Side-chain swaps in a minibinder against a PHB depolymerase family esterase

The target is a PHB depolymerase family esterase from Nostocales.

Target sequence: MSVEKRSHDTSNSSLPYIFSPANTNKPAPLVLFLHGAKDRGTDINVLLKWGFPLFVDSSASLPYVFVAPQLPEGQTWVDRAEDVIALLDHIIATHSIDPSRVIISGFSLGTAGAWHIAASYPGRFAGLVAISGRVYPKH

Starting binder sequence: MIILRLGKNSYAIVPFGKDGIYVEVFKDGKEKLYKLKDGKLYEKGNDKVYKVKKNIKKPKNIEEAVELAIEILDLLRKIEK

This is the structural model for those sequences.
């Protein structure tokens, strides 16, 4: 099953994202993933070339909802933090999500974004996952 | 590393070290330590053992770390209520 490519549009902004549903009939955890600087742009498919989004796109069934928005060139997750939260609220409101089990994660620029957003919106996230290269020596 | 919010004044830290996976829980000024080994979570200082649904060893990538984070979150919220 492949991921869905969507856009969350407000009157002031547009935030493209990839989405993968959870394989469960109960409210699911949600994993919000923030990509690094190399994956910014207008082509959402670049997110699917490697890492966590590629793993999700290659998976038949996952027990969590996966959401990965894309930044345009020249911006950071600090610039778009409000749009990311608006996207999160939209997904929670339109899907069967357990809001007490929202996990935020990222790579490189996205790790810094995850820390900033979790700190700026206390109580919205049950977990933060950050990976360094020392945990994965083959990289 | 994994950081988890278990409740209003309760959180856990799961650092990724070479000597295995440890879970540090901080609640109301008190600290507990667990070790994750062979699909089980061992509470240090007593004989309590909790079965982990998936036998996730040291995560090799972010997707494995996230899977571990969700499982530890769910387990610790039951244990540390």

All structures and binding effects described here are predicted by computation, not measured.

The first candidate, p.Tyr11Leu/p.Ile56Val/p.Lys58Asn/p.Leu73Ile, ranks about level with the starting design. Binder positions 11, 56 and 58 have no steady contact with the target before or after. In the binder's helix, Leu73 lies against the target's Arg101 and Ala126, whereas isoleucine reaches only Ala126. A similarly sized aliphatic side chain thus seems tolerable here. The starting design remains the template, the best design so far, on which new swaps are made.

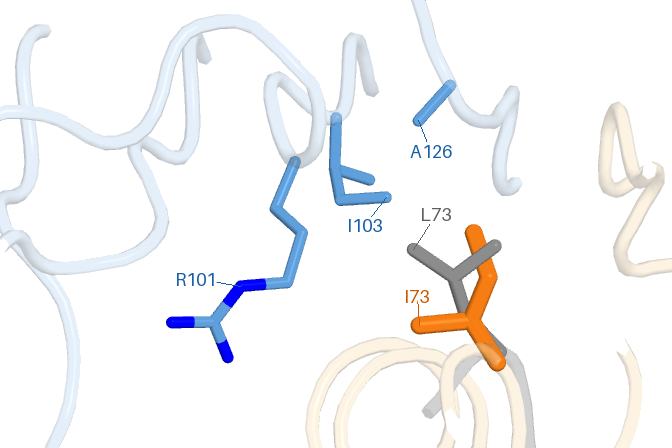
The p.Leu73Ile swap near target Arg101, Ile103 and Ala126, with the old side chain gray, the new one orange and target residues blue. Throughout, dashed lines are the polar contacts of just the one model drawn; only those that persist from model to model count as bonds in the text.

With p.Ile2Leu/p.Ile3Val/p.Pro59Tyr/p.Arg77Ile, predicted affinity falls sharply. The swaps in the binder's first strand preserve its contacts: position 2 still meets target Val129, and position 3 still meets Trp115 and pairs with the Leu128 backbone. Loop position 59 stays clear of the target. The visible loss is in the helix, where Arg77 hydrogen-bonds to target Ser100 and isoleucine, lacking a polar tip, cannot. That may explain part of the drop.

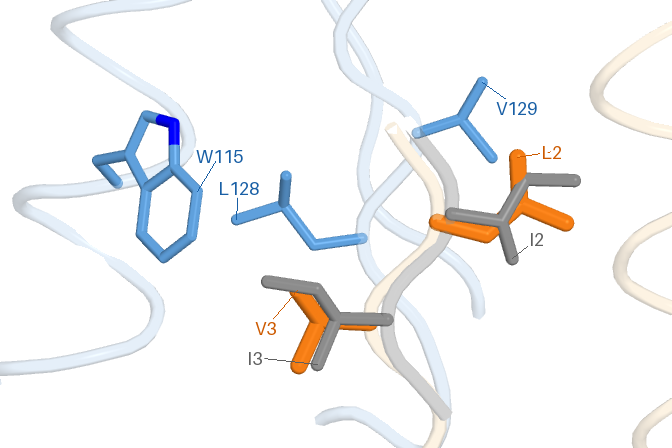
The p.Ile3Val and p.Ile2Leu swaps with target Trp115, Leu128 and Val129.

The candidate p.Lys35Leu/p.Glu43Gln/p.Asn61Thr/p.Ile62Phe is predicted to bind worse. Positions 35 and 43 lie outside the interface, while loop position 61 trades target Tyr136 for a glancing touch on Ile131. In the helix, Ile62 nestles against target Phe52, Ser105 and Ile131. Phenylalanine leaves Ser105 and adds Phe33, Gly106 and Phe107. Although binder Val66 gains target Tyr64, binder Ile2 and Phe16 lose their partners, suggesting that the bulky ring displaces the rest of the interface.

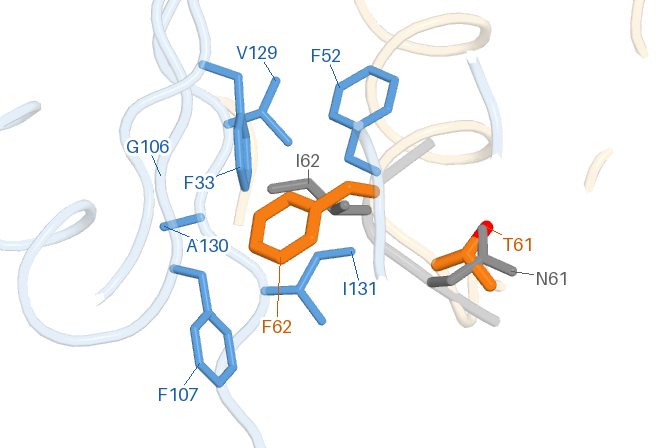
The p.Ile62Phe and p.Asn61Thr swaps among target Phe33, Phe52, Gly106, Phe107 and Ile131.

Next, p.Val52Ala/p.Ile62Gln/p.Ile72Leu ranks higher and becomes the template. Of these positions, only 62 touches the target. Glutamine gives up target Ile131 but still rests on Phe52, and it hydrogen-bonds to Ser105 and the backbone of Gly106. Its amide plausibly satisfies polar groups that a hydrocarbon side chain merely covers, although the other swaps could contribute.

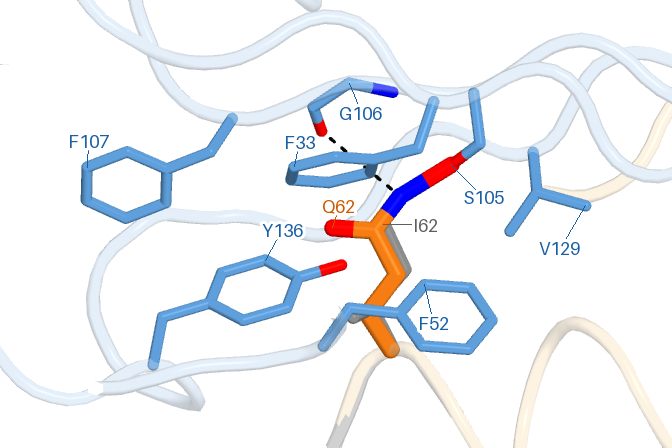
The p.Ile62Gln swap with target Phe52, Ser105 and Gly106.

Predicted affinity rises with p.Gly7Ser/p.Lys40Ile/p.Val49Thr/p.Lys81Gln, and this candidate takes over as the template. None of these residues, old or new, holds a steady contact with the target, so contacts do not explain the gain. Positions 7, 40 and 49 lie in strands, which generally favor branched residues and disfavor glycine, so an effect on the binder's own fold is conceivable.

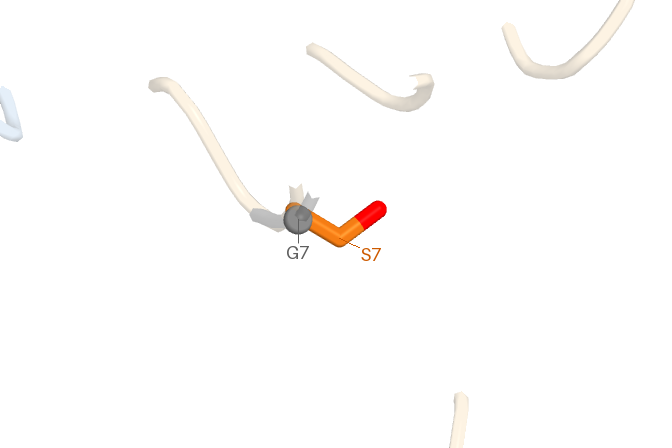
The p.Gly7Ser swap, with no target residue near enough to be drawn.

The candidate p.Ile3Arg/p.Asn61Ile/p.Glu63Tyr/p.Val66Lys ranks far lower, and its position on the target cannot be modelled reliably. In the template, Ile3 leans on target Trp115, Asn61 grazes Ile131, Glu63 lies along Phe52 and Phe55, and Val66 fits among Val31, Phe52 and Val129. Burying charges at the hydrophobic positions 3 and 66 would be costly, a reasonable but unconfirmed explanation.

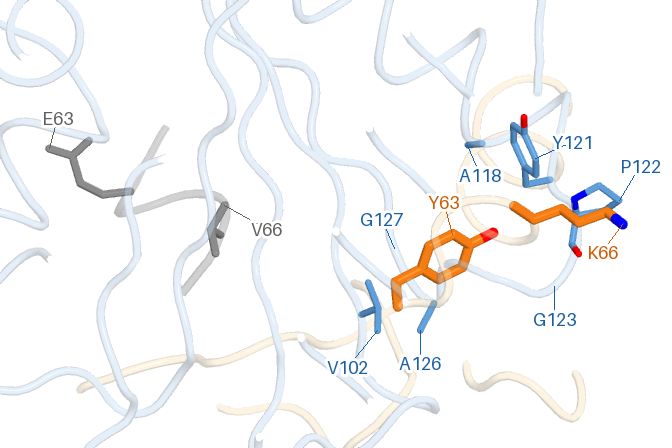
The p.Val66Lys and p.Glu63Tyr swaps, with the variant overlaid on the template's pose and target Val102, Tyr121 and Ala126 among the residues drawn.

For p.Lys54Glu/p.Gln62Met/p.Leu73Gln/p.Arg77Leu, the prediction is weaker binding. Position 54 makes no contact. Met62 lies against target Phe52, Ser105, Val129 and Ile131 but lacks glutamine's hydrogen bonds, and Leu77 loses the bond to the target's Ser100 backbone. Gln73 leaves target Ala126 and forms its own bonds to that backbone and to Arg101, which apparently do not make up for the losses.

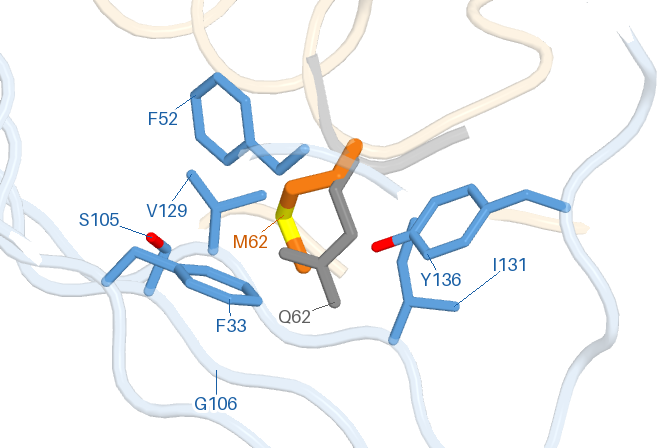
The p.Gln62Met swap with target Phe52, Ser105, Gly106, Val129 and Ile131.

The candidate p.Gln62Ile/p.Leu68Val/p.Leu72Ile/p.Ile79Val ranks lower than the template. The restored Ile62 touches target Phe33, Phe52 and Ile131, but the hydrogen bonds to Ser105 and Gly106 disappear. The other swaps are in the helix, out of contact with the target. The result supports a preference for glutamine at 62 without isolating it, especially since position 72 also reverts.

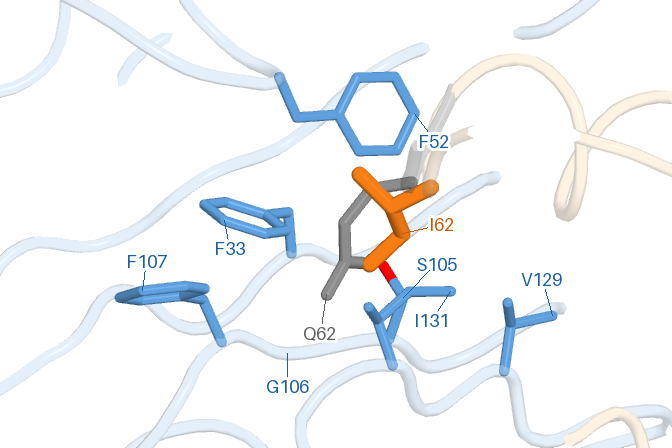
The p.Gln62Ile swap with target Phe33, Phe52, Ser105, Gly106 and Ile131.

With p.Gln62Asn/p.Ala65Pro/p.Val66Ile, the binder is predicted to bind much worse. Asparagine keeps the amide but is shorter, and it only brushes target Gly51. Position 65 shifts from target Ile131 to Val129, and Ile66 adds Tyr64 to valine's partners. Binder Glu67 gains target Pro63, while binder Phe16 loses Ile131. Proline cannot donate a backbone hydrogen bond, so a distorted helix may compound the loss of glutamine's reach.

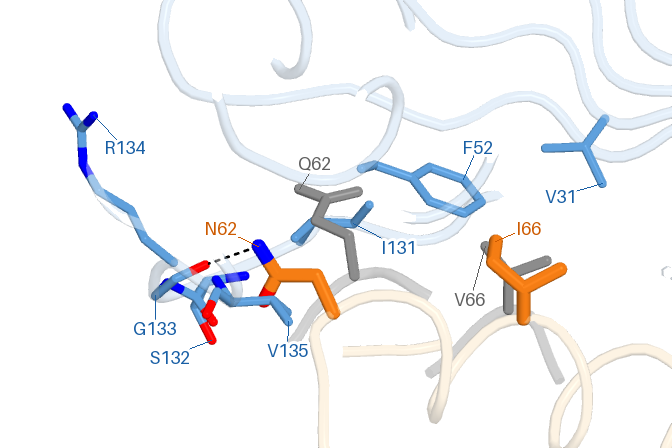
The p.Val66Ile and p.Gln62Asn swaps with target Val31, Phe52 and Ile131.

Predicted affinity drops steeply for p.Ile2Val/p.Leu4Phe/p.Leu73Arg/p.Asp74Glu. The strand swaps change little: position 2 still meets target Val129, and position 4 still skims Ala126 and Gly127. In the helix, Asp74 forms a salt bridge with target Arg101, whereas the longer glutamate scarcely meets it. Arg73 keeps target Ala126 but leaves Arg101, perhaps repelled by the like charge. A weakened hold on Arg101 is the likeliest cause.

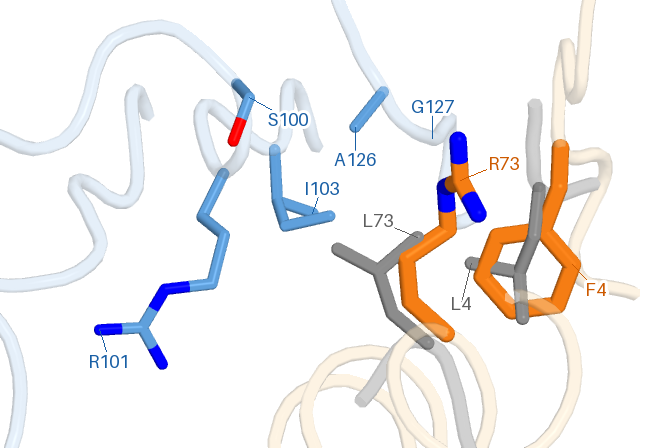
The p.Leu73Arg and p.Leu4Phe swaps with target Arg101, Ala126 and Gly127.

The candidate p.Arg5Met/p.Val66Ile/p.Leu73Phe/p.Arg77Lys ranks well below the template. Met5 keeps the strand's backbone bond to target Ala126 and also rests against that residue. Ile66 again adds target Tyr64, and Phe73 retains leucine's partners. Lys77, though still positive, loses the target's Ser100 backbone, suggesting that arginine's reach and shape matter beyond its charge. Crowding by the larger residues at 66 and 73 is also possible.

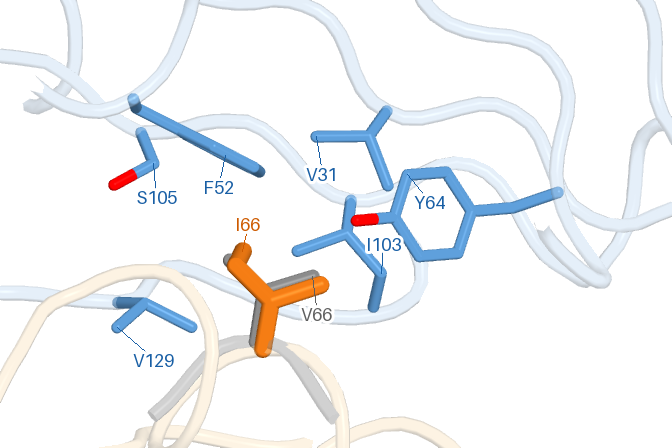
The p.Val66Ile swap among target Val31, Phe52, Tyr64 and Val129.

The combination p.Met1His/p.Arg5Leu/p.Lys54Arg/p.Asp74Leu is predicted to bind far worse. Positions 1 and 5 keep their backbone bonds to target Ala130 and Ala126, with Leu5 also touching the latter, and position 54 stays out of contact. However, histidine loses methionine's contact with target Trp115, and uncharged Leu74 abandons the Arg101 salt bridge. Either loss, or both, could account for the fall.

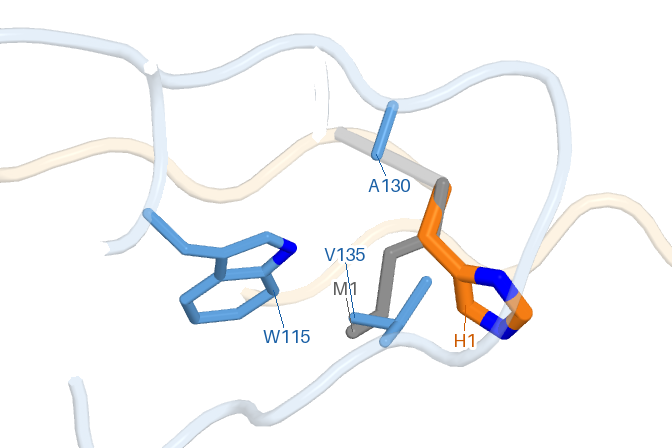
The p.Met1His swap with target Trp115, Ala130 and Val135.

With p.Met1Phe/p.Ile3Tyr/p.Arg5Asn/p.Phe16Trp, predicted affinity falls. The strand's backbone bonds all survive, Phe1 still meets target Trp115, and Asn5 lies against Ala126. Tyr3, however, loses isoleucine's contact with Trp115, and in a binder loop Trp16 loses phenylalanine's contact with target Ile131. These larger rings seem to fit less well than the side chains they replace.

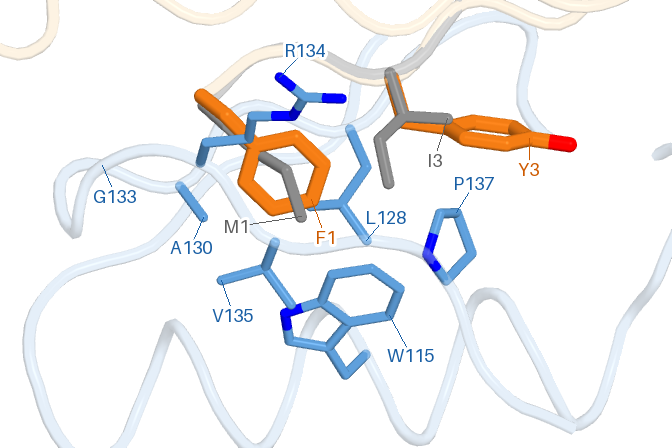
The p.Met1Phe and p.Ile3Tyr swaps with target Trp115, Leu128 and Ala130.

The candidate p.Arg5Lys/p.Glu63Lys/p.Leu73Tyr/p.Arg77Gln ranks lower. Lys5 keeps the backbone pairing, and Lys63 lies along target Phe52 and Phe55 as glutamate does, so that contact survives a charge reversal. Gln77 loses the target's Ser100 backbone, which Tyr73 picks up while retaining leucine's partners. Binder Asn61 and Glu67 also gain target Phe55 and Tyr64, respectively. The contacts give no clear explanation, though losing Arg77 again accompanies a decline.

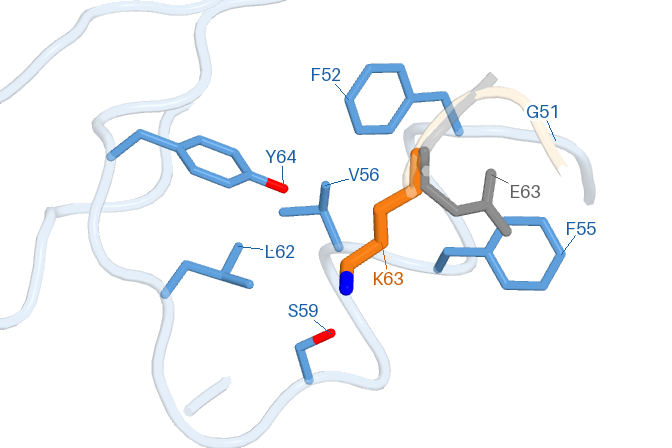
The p.Glu63Lys swap with target Phe52, Phe55 and Tyr64.

For p.Met1Arg/p.Arg5Gln/p.Arg77Ser, the modelled binding is much weaker. The strand's backbone bonds persist, and Gln5 rests against target Ala126. Arg1 no longer touches target Trp115, and Ser77, probably too short, makes no bond to Ser100. Backbone pairing alone appears insufficient when these side-chain contacts are lost.

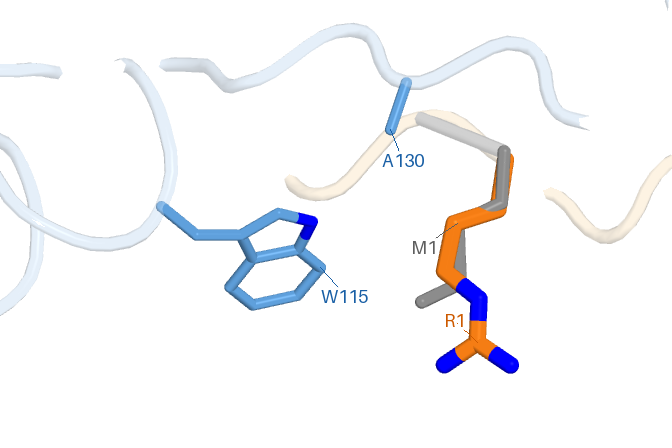
The p.Met1Arg swap with target Trp115 and Ala130.

The candidate p.Ile3Gln/p.Leu4Tyr/p.Leu73Tyr/p.Asp74Gln ranks far lower and yields no trustworthy model of the complex. It puts a polar residue where Ile3 meets target Trp115, enlarges positions 4 and 73 beside target Ala126, and removes the charge that pairs with target Arg101. Disturbing strand and helix together may be responsible, but the new contacts are unknown.

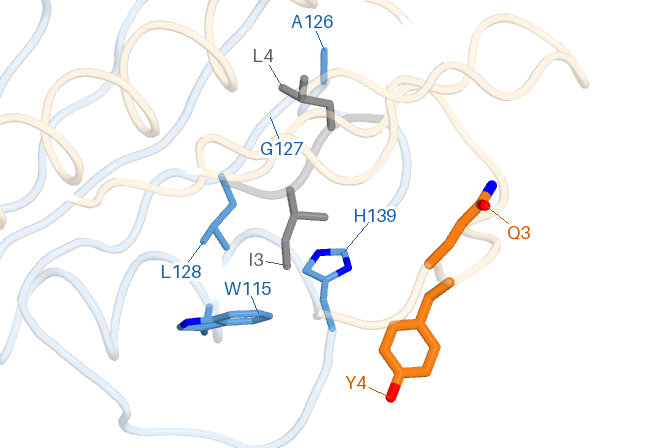
The p.Ile3Gln and p.Leu4Tyr swaps, with the variant overlaid on the template's pose beside target Trp115, Ala126, Gly127 and Leu128.

The best design overall is the template carrying p.Gly7Ser/p.Lys40Ile/p.Val49Thr/p.Val52Ala/p.Ile62Gln/p.Ile72Leu/p.Lys81Gln. It is predicted to bind far better than the starting design, and its interface is modelled with confidence.

Final binder sequence: MIILRLSKNSYAIVPFGKDGIYVEVFKDGKEKLYKLKDGILYEKGNDKTYKAKKNIKKPKNQEEAVELAIELLDLLRKIEQ

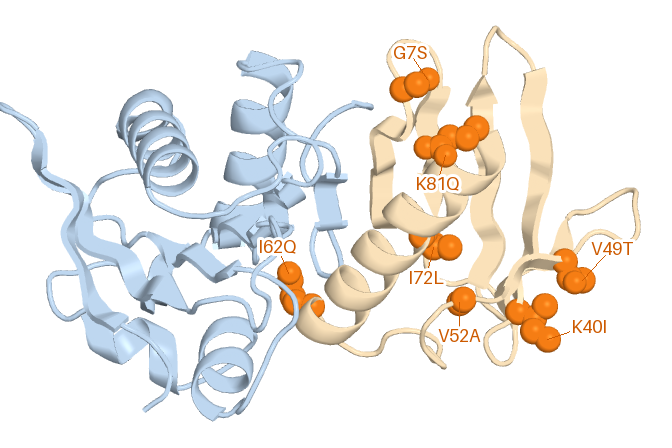
The final complex, with the target pale blue, the binder pale orange and side chains that differ from the start as orange spheres.

The predictions favor a binder that pairs a strand with the target's backbone at Ala126, Leu128 and Ala130 and lays a helix across the neighboring hydrophobic surface. Because swaps come in groups, each preference is an inference. On the strand, binder Met1 and Ile3 supply hydrophobic contact with target Trp115, and Ile2 covers Val129, while position 5 keeps its backbone bond with many side chains. In the helix, binder Ala65, Val66 and Ile70 provide compact nonpolar groups for the surface formed by target Pro29, Val31, Phe52, Tyr64, Val129 and Ile131, helped by Phe16 from a loop. Position 63 lays a long side chain along target Phe52 and Phe55, and leucine or isoleucine suits position 73, against Ala126.

The favored polar contacts are specific: binder Gln62 for target Ser105 and Gly106, Asp74 for Arg101, and Arg77 for the Ser100 backbone. Even their close relatives, asparagine, glutamate and lysine respectively, lose those bonds. The predictions argue against replacing these residues, placing charged or polar groups at binder positions 1, 3 and 66, or putting proline in the helix. They also discourage adding bulk merely to touch more of the target, since candidates with larger side chains at 62 or 66 can gain contacts and still rank lower.